# Fitting a helical minibinder to a fungal malate dehydrogenase

A tyrosine stands on a loop of malate dehydrogenase from Auriculariales, beside a patch of leucines and isoleucines bordered by charged residues. A 91-residue minibinder is modelled against this surface. Every structure and binding outcome here comes from computation, not experiment.

Target sequence: MRVAAAASASLFALAALASPHVSHCDVSKLSLPLPNGTTALTPPAQAGTKLKYVAVGLGVQNYTCGASGTYAYAGAVANLYDISCLGRSPLFPYIQEIAYALAEAGPKADNVLDKVLGGARLKLGEHYFVTSPSGSGISPKFDFTKAMHSSSAYVLAAKAGNMAAPTGPADVDWLQLNDVQGELAKSVYRVQTRGGQPAATCATGQFSSVPYAAQYWFYV

Starting binder: MKLEELIKKLEELAEDPDEEQLFFYVFIYFLKKYESNMSEELREKFIEFVEKFIEAVETGDRDGFDETLDEFIEELVELIKEIRKEKKKKQ

The two are predicted to dock like this:
């Protein structure tokens, strides 16, 4: 029947679109790896939130040199890849090391590895900064709207806490980021950071784009 | 079998990998870039790891691969960390 054939083709196309990139793995047994005695970040259990996504991000931290001869933070640009299914994998403790090596390799490696990392399949979204809602300063945004097929699947956040990375001064701080807008998460934790810190001094007006990787844990 | 031939075979097999396989492909691809920094022993372990991974993908039987991975994963990650430290010193 022509109607049945058209409906079949439409249902096939809708079925393909209805199978978007979504983690199928249970993350309920994964624990945010905060050092014992951490006070700078609120443990998620104390906040009453539940883990929904674990991602590895790779990209750059951007800086502009101020008149003081030191770099001022100018935001980040990163892609986030779903690692929720790797919680029991021997790779899980090392994913950020691999991601950092990718980030240091630059755009050529990103294009190839985006294809290998399954581009649309594993990519949860993008992380970047936007003008803060107050109109002053910049705020971190995590944008999963493409992967989730939902315009509300983002979070615009504000820093609620930070701590020095346990791995040393080359690595950007671990962060707690609490939601300001969007429905993606109530809090996002940046942990297991690698790289991203700028040179100690610079010439005024100098721009620096510093490779980094981190795990991002999304609580709802 | 030479590493280059194994990587080529792996690329032919990578049509619809699951999430963990994708990250192992990435891991193998990057380790290949550091092959010249490996000791002969580590290189031989890496080649065996890739062979076992290909076998696991082709057959669905992971036992050899999981055993090989458990034996050397920390050595390979430490090598990557050391290479990155050397690059930072030169910059």
């Amino acid at each position: 029947m022509r109607v049945a054939a058209a409906a079949s083709a439409s249902l096939f196309a809708l079925a393909a679109l209805a199978s978007p990139h979504v983690s199928h793995c249970d993350v309920s047994k994964l624990s945010l790896p905060l050092p014992n005695g951490t006070t700078a970040l609120t443990p998620p259990a104390q906040a009453g939130t539940k883990l929904k996504y674990v991602a590895v991000g790779l990209g750059v931290q951007n800086y502009t040199c101020g008149a003081s001869g030191t770099y001022a933070y100018a935001g980040a640009v990163a892609n986030l890849y779903d690692i929720s299914c790797l919680g029991r994998s021997p790779l899980f403790p090392y994913i950020q090391e691999i991601a950092y090596a990718l980030a240091e390799a630059g755009p050529k490696a990103d294009n190839v590895l985006d294809k290998v990392l399954g581009g649309a399949r594993l990519k949860l979204g993008e992380h970047y900064f936007v003008t803060s809602p107050s109109g002053s300063g910049i705020s971190p945004k995590f944008d999963f709207t493409k992967a989730m097929h939902s315009s509300s699947a983002y979070v615009l956040a504000a820093k609620a806490g930070n701590m020095a990375a346990p791995t040393g001064p080359a690595d950007v701080d671990w962060l707690q980021l609490n939601d300001v807008q969007g429905e993606l998460a109530k809090s996002v934790y940046r942990v297991q950071t690698r790289g991203g810190q700028p040179a100690a001094t610079c010439a005024t007006g100098q721009f620096s784009s510093v490779p980094y990787a981190a795990q991002y844990w999304f609580y709802v | 079998m030479k590493l280059e031939e194994l990587i080529k075979k792996l690329e032919e097999l990578a049509e619809d990998p699951d999430e963990e396989q994708l990250f192992f492909y990435v891991f193998i691809y990057f380790l290949k870039k550091y092959e010249s920094n490996m000791s002969e022993e580590l290189r031989e372990k890496f080649i065996e790891f890739v062979e076992k991974f290909i076998e696991a993908v082709e057959t669905g039987d992971r036992d050899g691969f999981d055993e090989t991975l458990d034996e050397f994963i920390e050595e390979l990650v430490e090598l990557i960390k050391e290479i990155r430290k050397e690059k930072k010193k030169k910059q």

The binder's helix 2 lays Phe23, Phe24, Val26, Phe27 and Phe30 across the hydrophobic patch. Its helix 4 runs past the target's Pro90 and that tyrosine, Tyr94, to Glu97. Each variant is built on the working design, the best so far, and compared with it.

## Beside the target's Ala101

Introducing F30W is predicted to lower binding. In helix 2, Phe30 rests against the target's Ala101 and Leu102, whereas the tryptophan variant cannot be placed reliably. The larger ring may lack room, and phenylalanine stays.

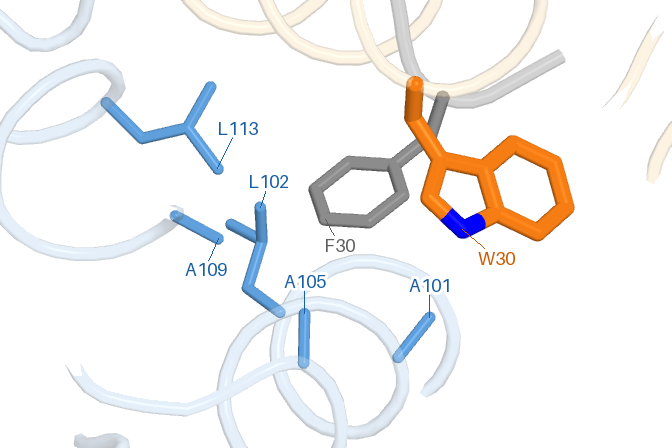
F30W overlaid on the earlier pose near the target's Ala101 and Leu102, with the old side chain gray, the new one orange and target residues blue. The close-ups each come from a single predicted structure, whose polar contacts are dashed; only those that persist from model to model count as bonds in the text.

Introducing I80N into helix 4 lowers the binder's predicted affinity sharply. Ile80 has no steady target contact, yet with asparagine the pose becomes uncertain. A small polar group may suit these hydrophobic surroundings poorly. The change is dropped.

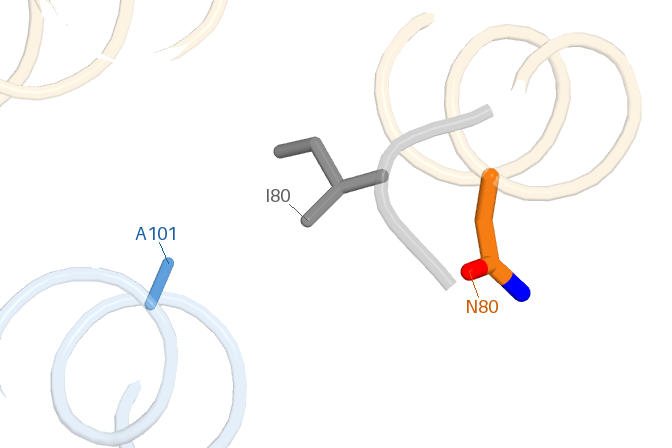
I80N overlaid on the earlier pose near the target's Ala101.

## The start of helix 2 and the loop before it

The P17M variant's predicted affinity rises above that of the working design. Neither residue at this loop position touches the target steadily, so contacts do not explain the gain, although the pose shifts. Met17 is kept.

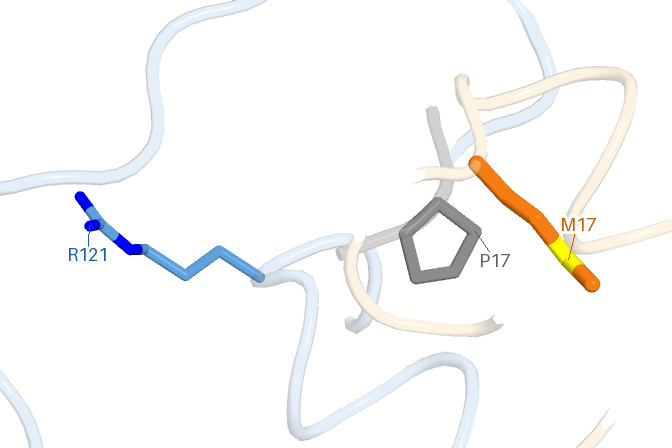
P17M near the target's Arg121.

Introducing M17G with E19V is predicted to weaken binding greatly. Glu19 lies against the target's Cys85 and Leu122, and the variant finds no dependable pose. Glycine could loosen the loop, and valine is a poor helix former, but their effects cannot be separated. Both are discarded.

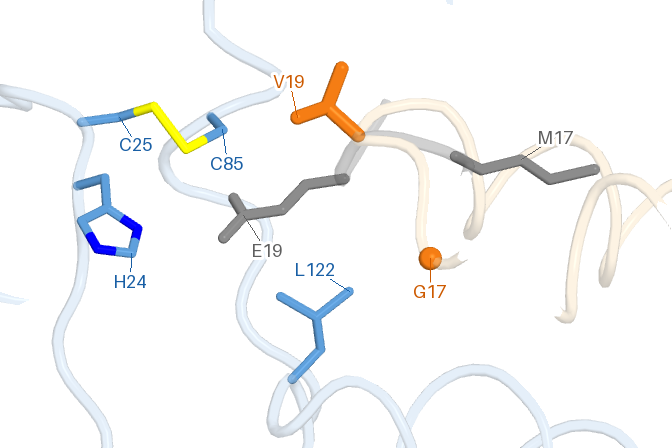
M17G and E19V overlaid on the earlier pose near the target's His24, Cys85 and Leu122.

Introducing F23Y into the binder raises its predicted affinity. Phe23 sits among the target's Ile83, Leu86, Ile95 and Leu117. Tyrosine keeps these neighbours, adds Asp82 and Leu122, and hydrogen-bonds to the Asp82 backbone. The pocket appears to suit a hydrophobic ring with a polar tip. Tyr23 is carried forward.

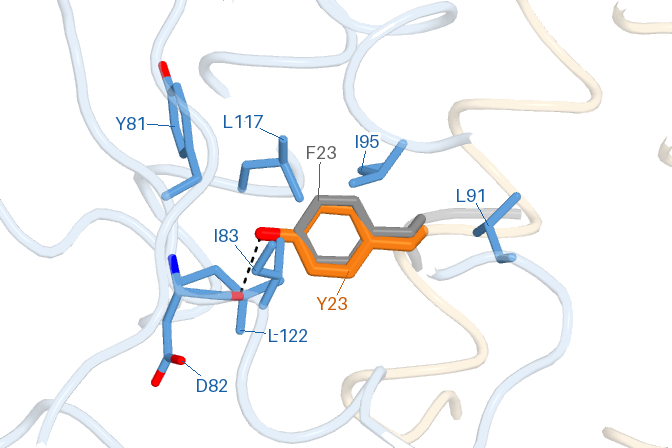
F23Y among the target's Asp82, Ile83, Ile95, Leu117 and Leu122.

## Around the target's Cys85 to Tyr94 loop

The I73V variant's predicted affinity stays about level. In helix 4, Ile73 touches the target's Leu91 and Tyr94; valine keeps both and adds Pro90, while a few helix 2 contacts fade. Either branched side chain seems adequate, and the working design retains isoleucine.

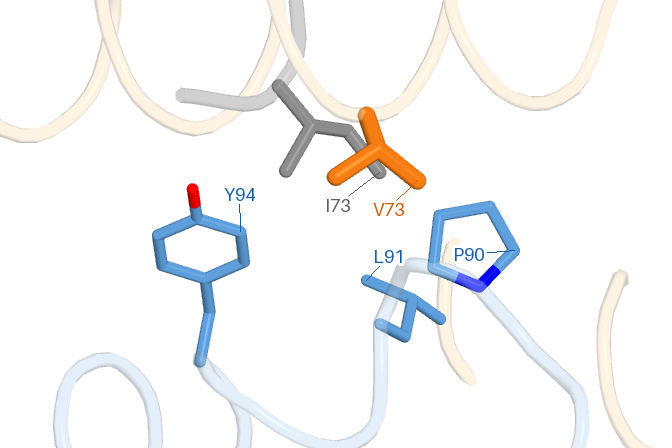
I73V beside the target's Pro90, Leu91 and Tyr94.

Introducing E20K, L22F and K88E together is expected to lower binding substantially. Lys20 gives up the glutamate's contact with the target's Leu86 and its hydrogen bond to Ser89. In helix 4, Glu88 loses the lysine's hydrogen bond to the target's Tyr100 and salt bridge to Glu104, which it may now repel. Phe22 adds the target's Val116, but the pose shifts and the binder's Tyr23 leaves Ile95 and Leu117. Any of these could contribute, and no change is kept.

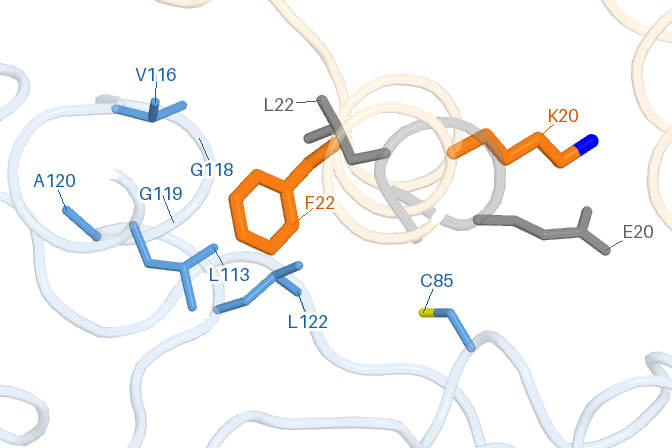
L22F and E20K near the target's Cys85, Val116 and Leu122.

Introducing E20K, Y23E and R84T into the binder cuts its predicted affinity steeply, leaving the pose unresolved. The changes remove Glu20's bond to the target's Ser89, Tyr23's pocket contacts and Arg84's salt bridges to the target's Glu97 and Glu104. A charge in the hydrophobic pocket is a plausible culprit, though it is not tested alone. The set is rejected.

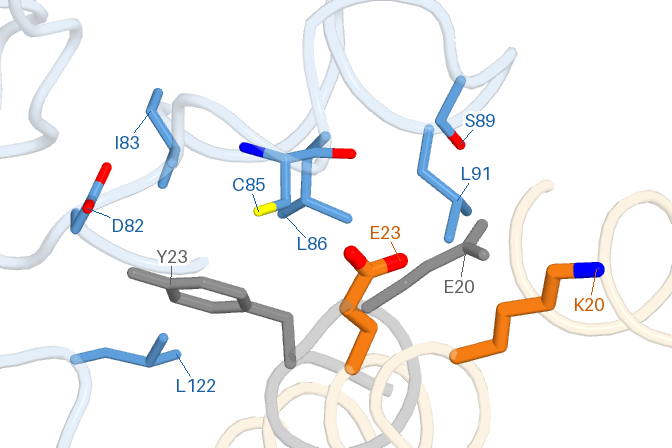
Y23E and E20K overlaid on the earlier pose near the target's Asp82, Ile83, Leu86 and Ser89.

With E19L and F24A, predicted affinity sinks far below that of the working design, and no reliable pose emerges. Glu19 had touched the target's Ser23, Cys85 and Leu122, and Phe24 had covered Leu91. Losing either the polar edge residue or the ring could be responsible, so both stay.

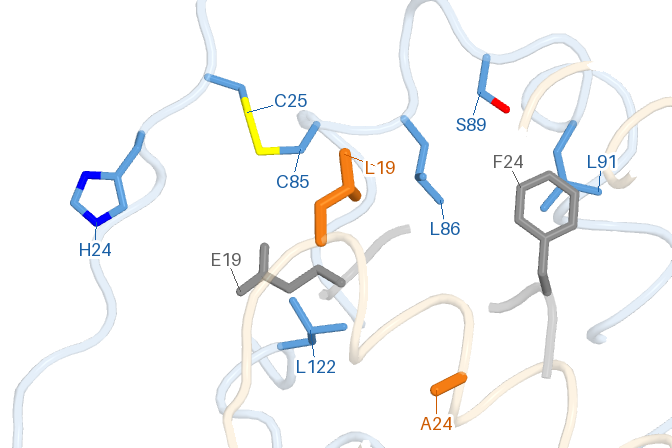
E19L and F24A overlaid on the earlier pose near the target's Cys85, Leu91 and Leu122.

## Along the target's Ile95 to Leu117 helices

Introducing F27Y, E74L and I80Q is predicted to lower binding. Tyr27 keeps the target's Ile98 but loses Leu91, and Leu74 touches Tyr94 as the glutamate did. Gln80 meets Ala101 and hydrogen-bonds to the Glu97 backbone. That bond may not repay the cost of bringing polar groups to a hydrophobic surface. None of these changes is adopted.

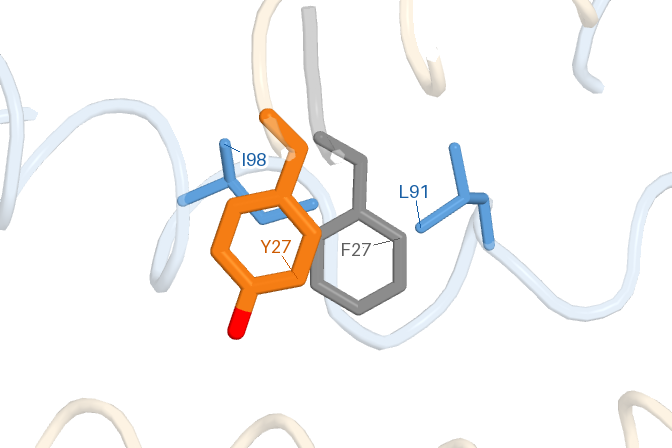
F27Y beside the target's Leu91 and Ile98.

Introducing V26L and R84V into the binder raises its predicted affinity. Leu26 keeps the valine's contacts with the target's Val116 and Leu117 and extends to Leu113. Val84 gives up the arginine's salt bridges but lies against the target's Tyr100, Ala101 and Glu104. Added nonpolar packing may explain the gain, though neither change can be credited alone. Both are kept.

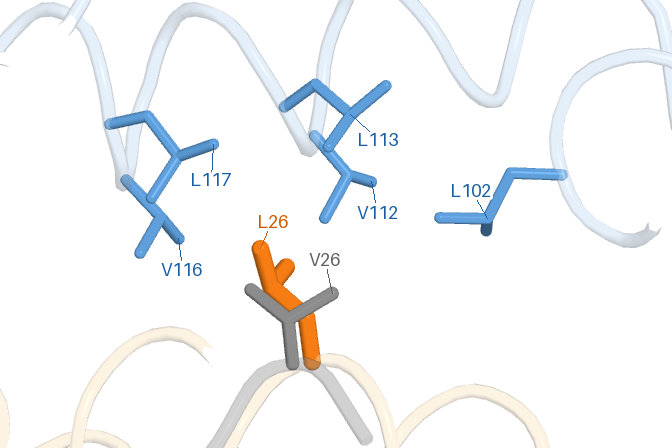
V26L beside the target's Leu113, Val116 and Leu117.

Combining L69I with Q91K takes predicted affinity below that of the working design. Ile69 touches the target's Pro90 as leucine did, while the binder's terminal Lys91 loses the glutamine's faint contact with Glu104. The binder's Lys87 gains a salt bridge to Glu104, but helix 4 loses contacts with Tyr94 and Glu97, perhaps by sitting less snugly. Both changes are dropped.

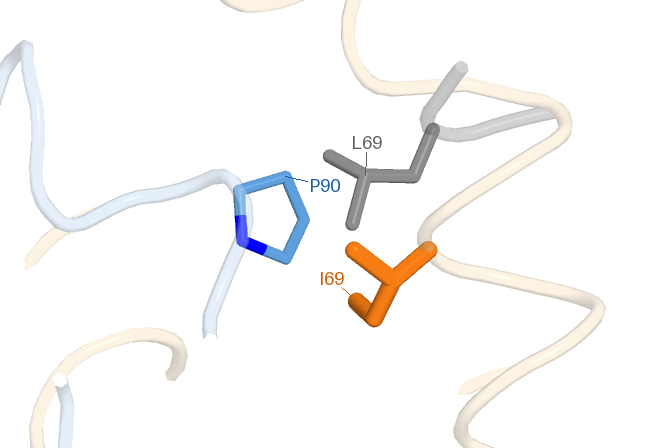
L69I beside the target's Pro90.

Introducing F30V is predicted to strengthen binding. Valine keeps the target's Leu102 and releases Ala101, while the binder's Leu26 gains Ile98 and Leu102, and its Tyr23 regains Leu122. Taken with the tryptophan result, this suggests that less bulk here lets helix 2 settle against the target. Val30 is kept.

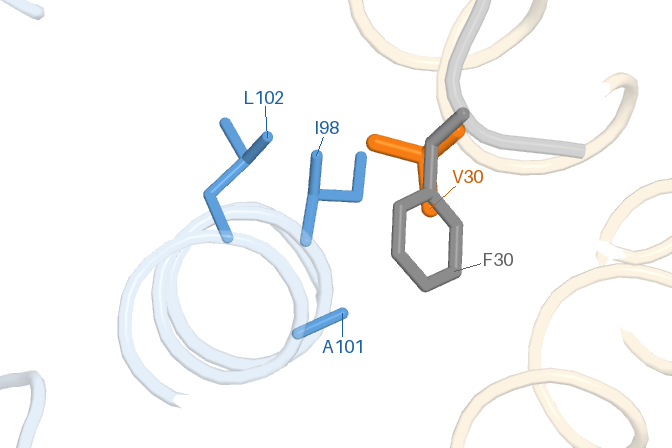
F30V near the target's Ile98, Ala101 and Leu102.

Introducing F27A, I73V and I80F into the binder raises its predicted affinity. Ala27 still touches the target's Leu91 and Ile98, and Val73 touches only Pro90. Whereas Ile80 merely grazed Glu97 and Ala101, Phe80 lies against Leu91, Tyr94 and Ile98. The ring from helix 4 seems to use space vacated on helix 2, so the changes may depend on one another. All are carried forward.

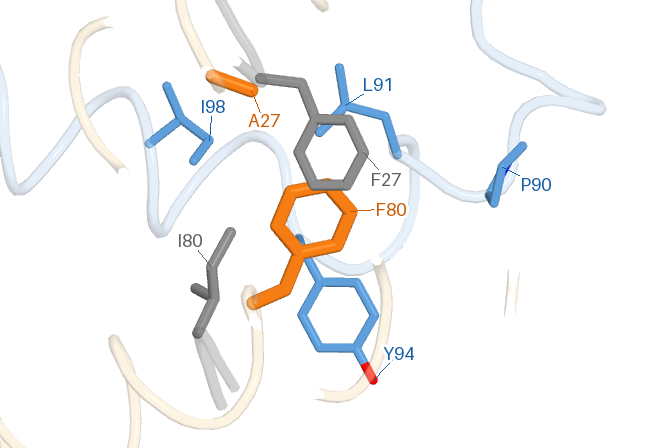
I80F and F27A near the target's Leu91, Tyr94 and Ile98, with the old binder overlaid on the new pose.

The L26N variant's predicted affinity falls far below that of the working design. Leu26 spans the target's Leu102, Val116 and Leu117, whereas asparagine only brushes Val116, and the binder adopts a different pose. An amide is probably a poor partner for these aliphatic side chains. Leucine stays.

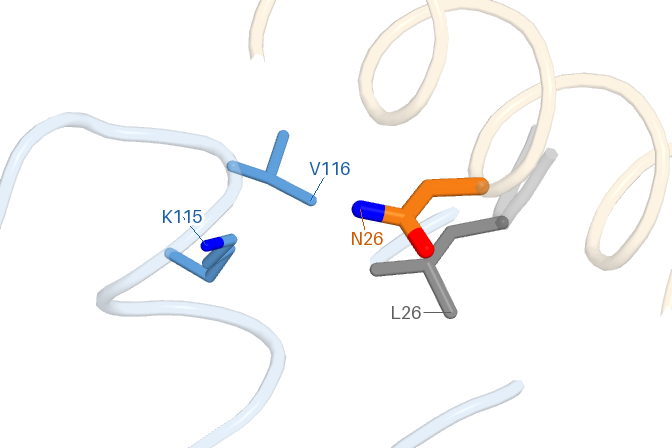
L26N near the target's Lys115 and Val116, with the old binder overlaid on the new pose.

## The assembled interface

The best design carries P17M, F23Y, V26L, F27A, F30V, I73V, I80F and R84V. Its interface is modelled with confidence, and its predicted binding is far better than that of the starting binder.

Final binder: MKLEELIKKLEELAEDMDEEQLYFYLAIYVLKKYESNMSEELREKFIEFVEKFIEAVETGDRDGFDETLDEFVEELVELFKEIVKEKKKKQ

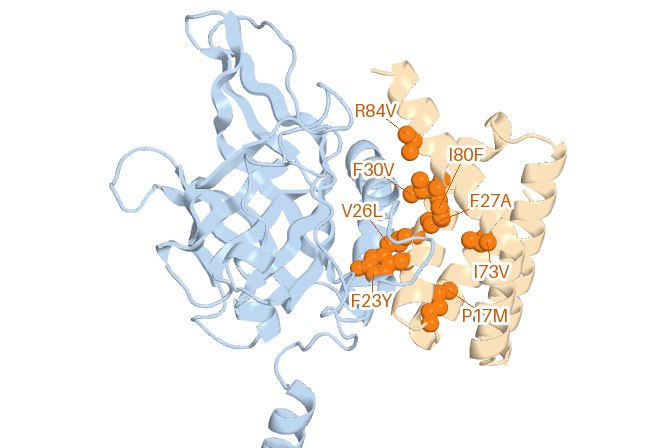
The final complex, with the target pale blue, the binder pale orange and side chains that differ from the start as orange spheres.

## What the target asks of a binder

The predictions favor a hydrophobic core with carefully sized side chains. Binder position 23 suits tyrosine, which fills the pocket at the target's Ile83, Leu86, Ile95 and Leu117 and bonds to the Asp82 backbone. Position 26 suits leucine against the target's Leu102, Val116 and Leu117, and position 30 prefers valine to a large ring. The target's Leu91, Tyr94 and Ile98 are well covered by Phe80 paired with a small Ala27, with Phe24 also on Leu91.

At the rim, the favored designs retain Glu19 and Glu20, the latter bonded to the target's Ser89, although neither is changed alone. Position 73 accepts isoleucine or valine, and position 84 can do without its salt bridges. The predictions argue against small polar residues at 26 and 80 and tryptophan at 30. Less certainly, because other changes accompany them, they also disfavor a charge at 23 and charge reversals at 20 and 88.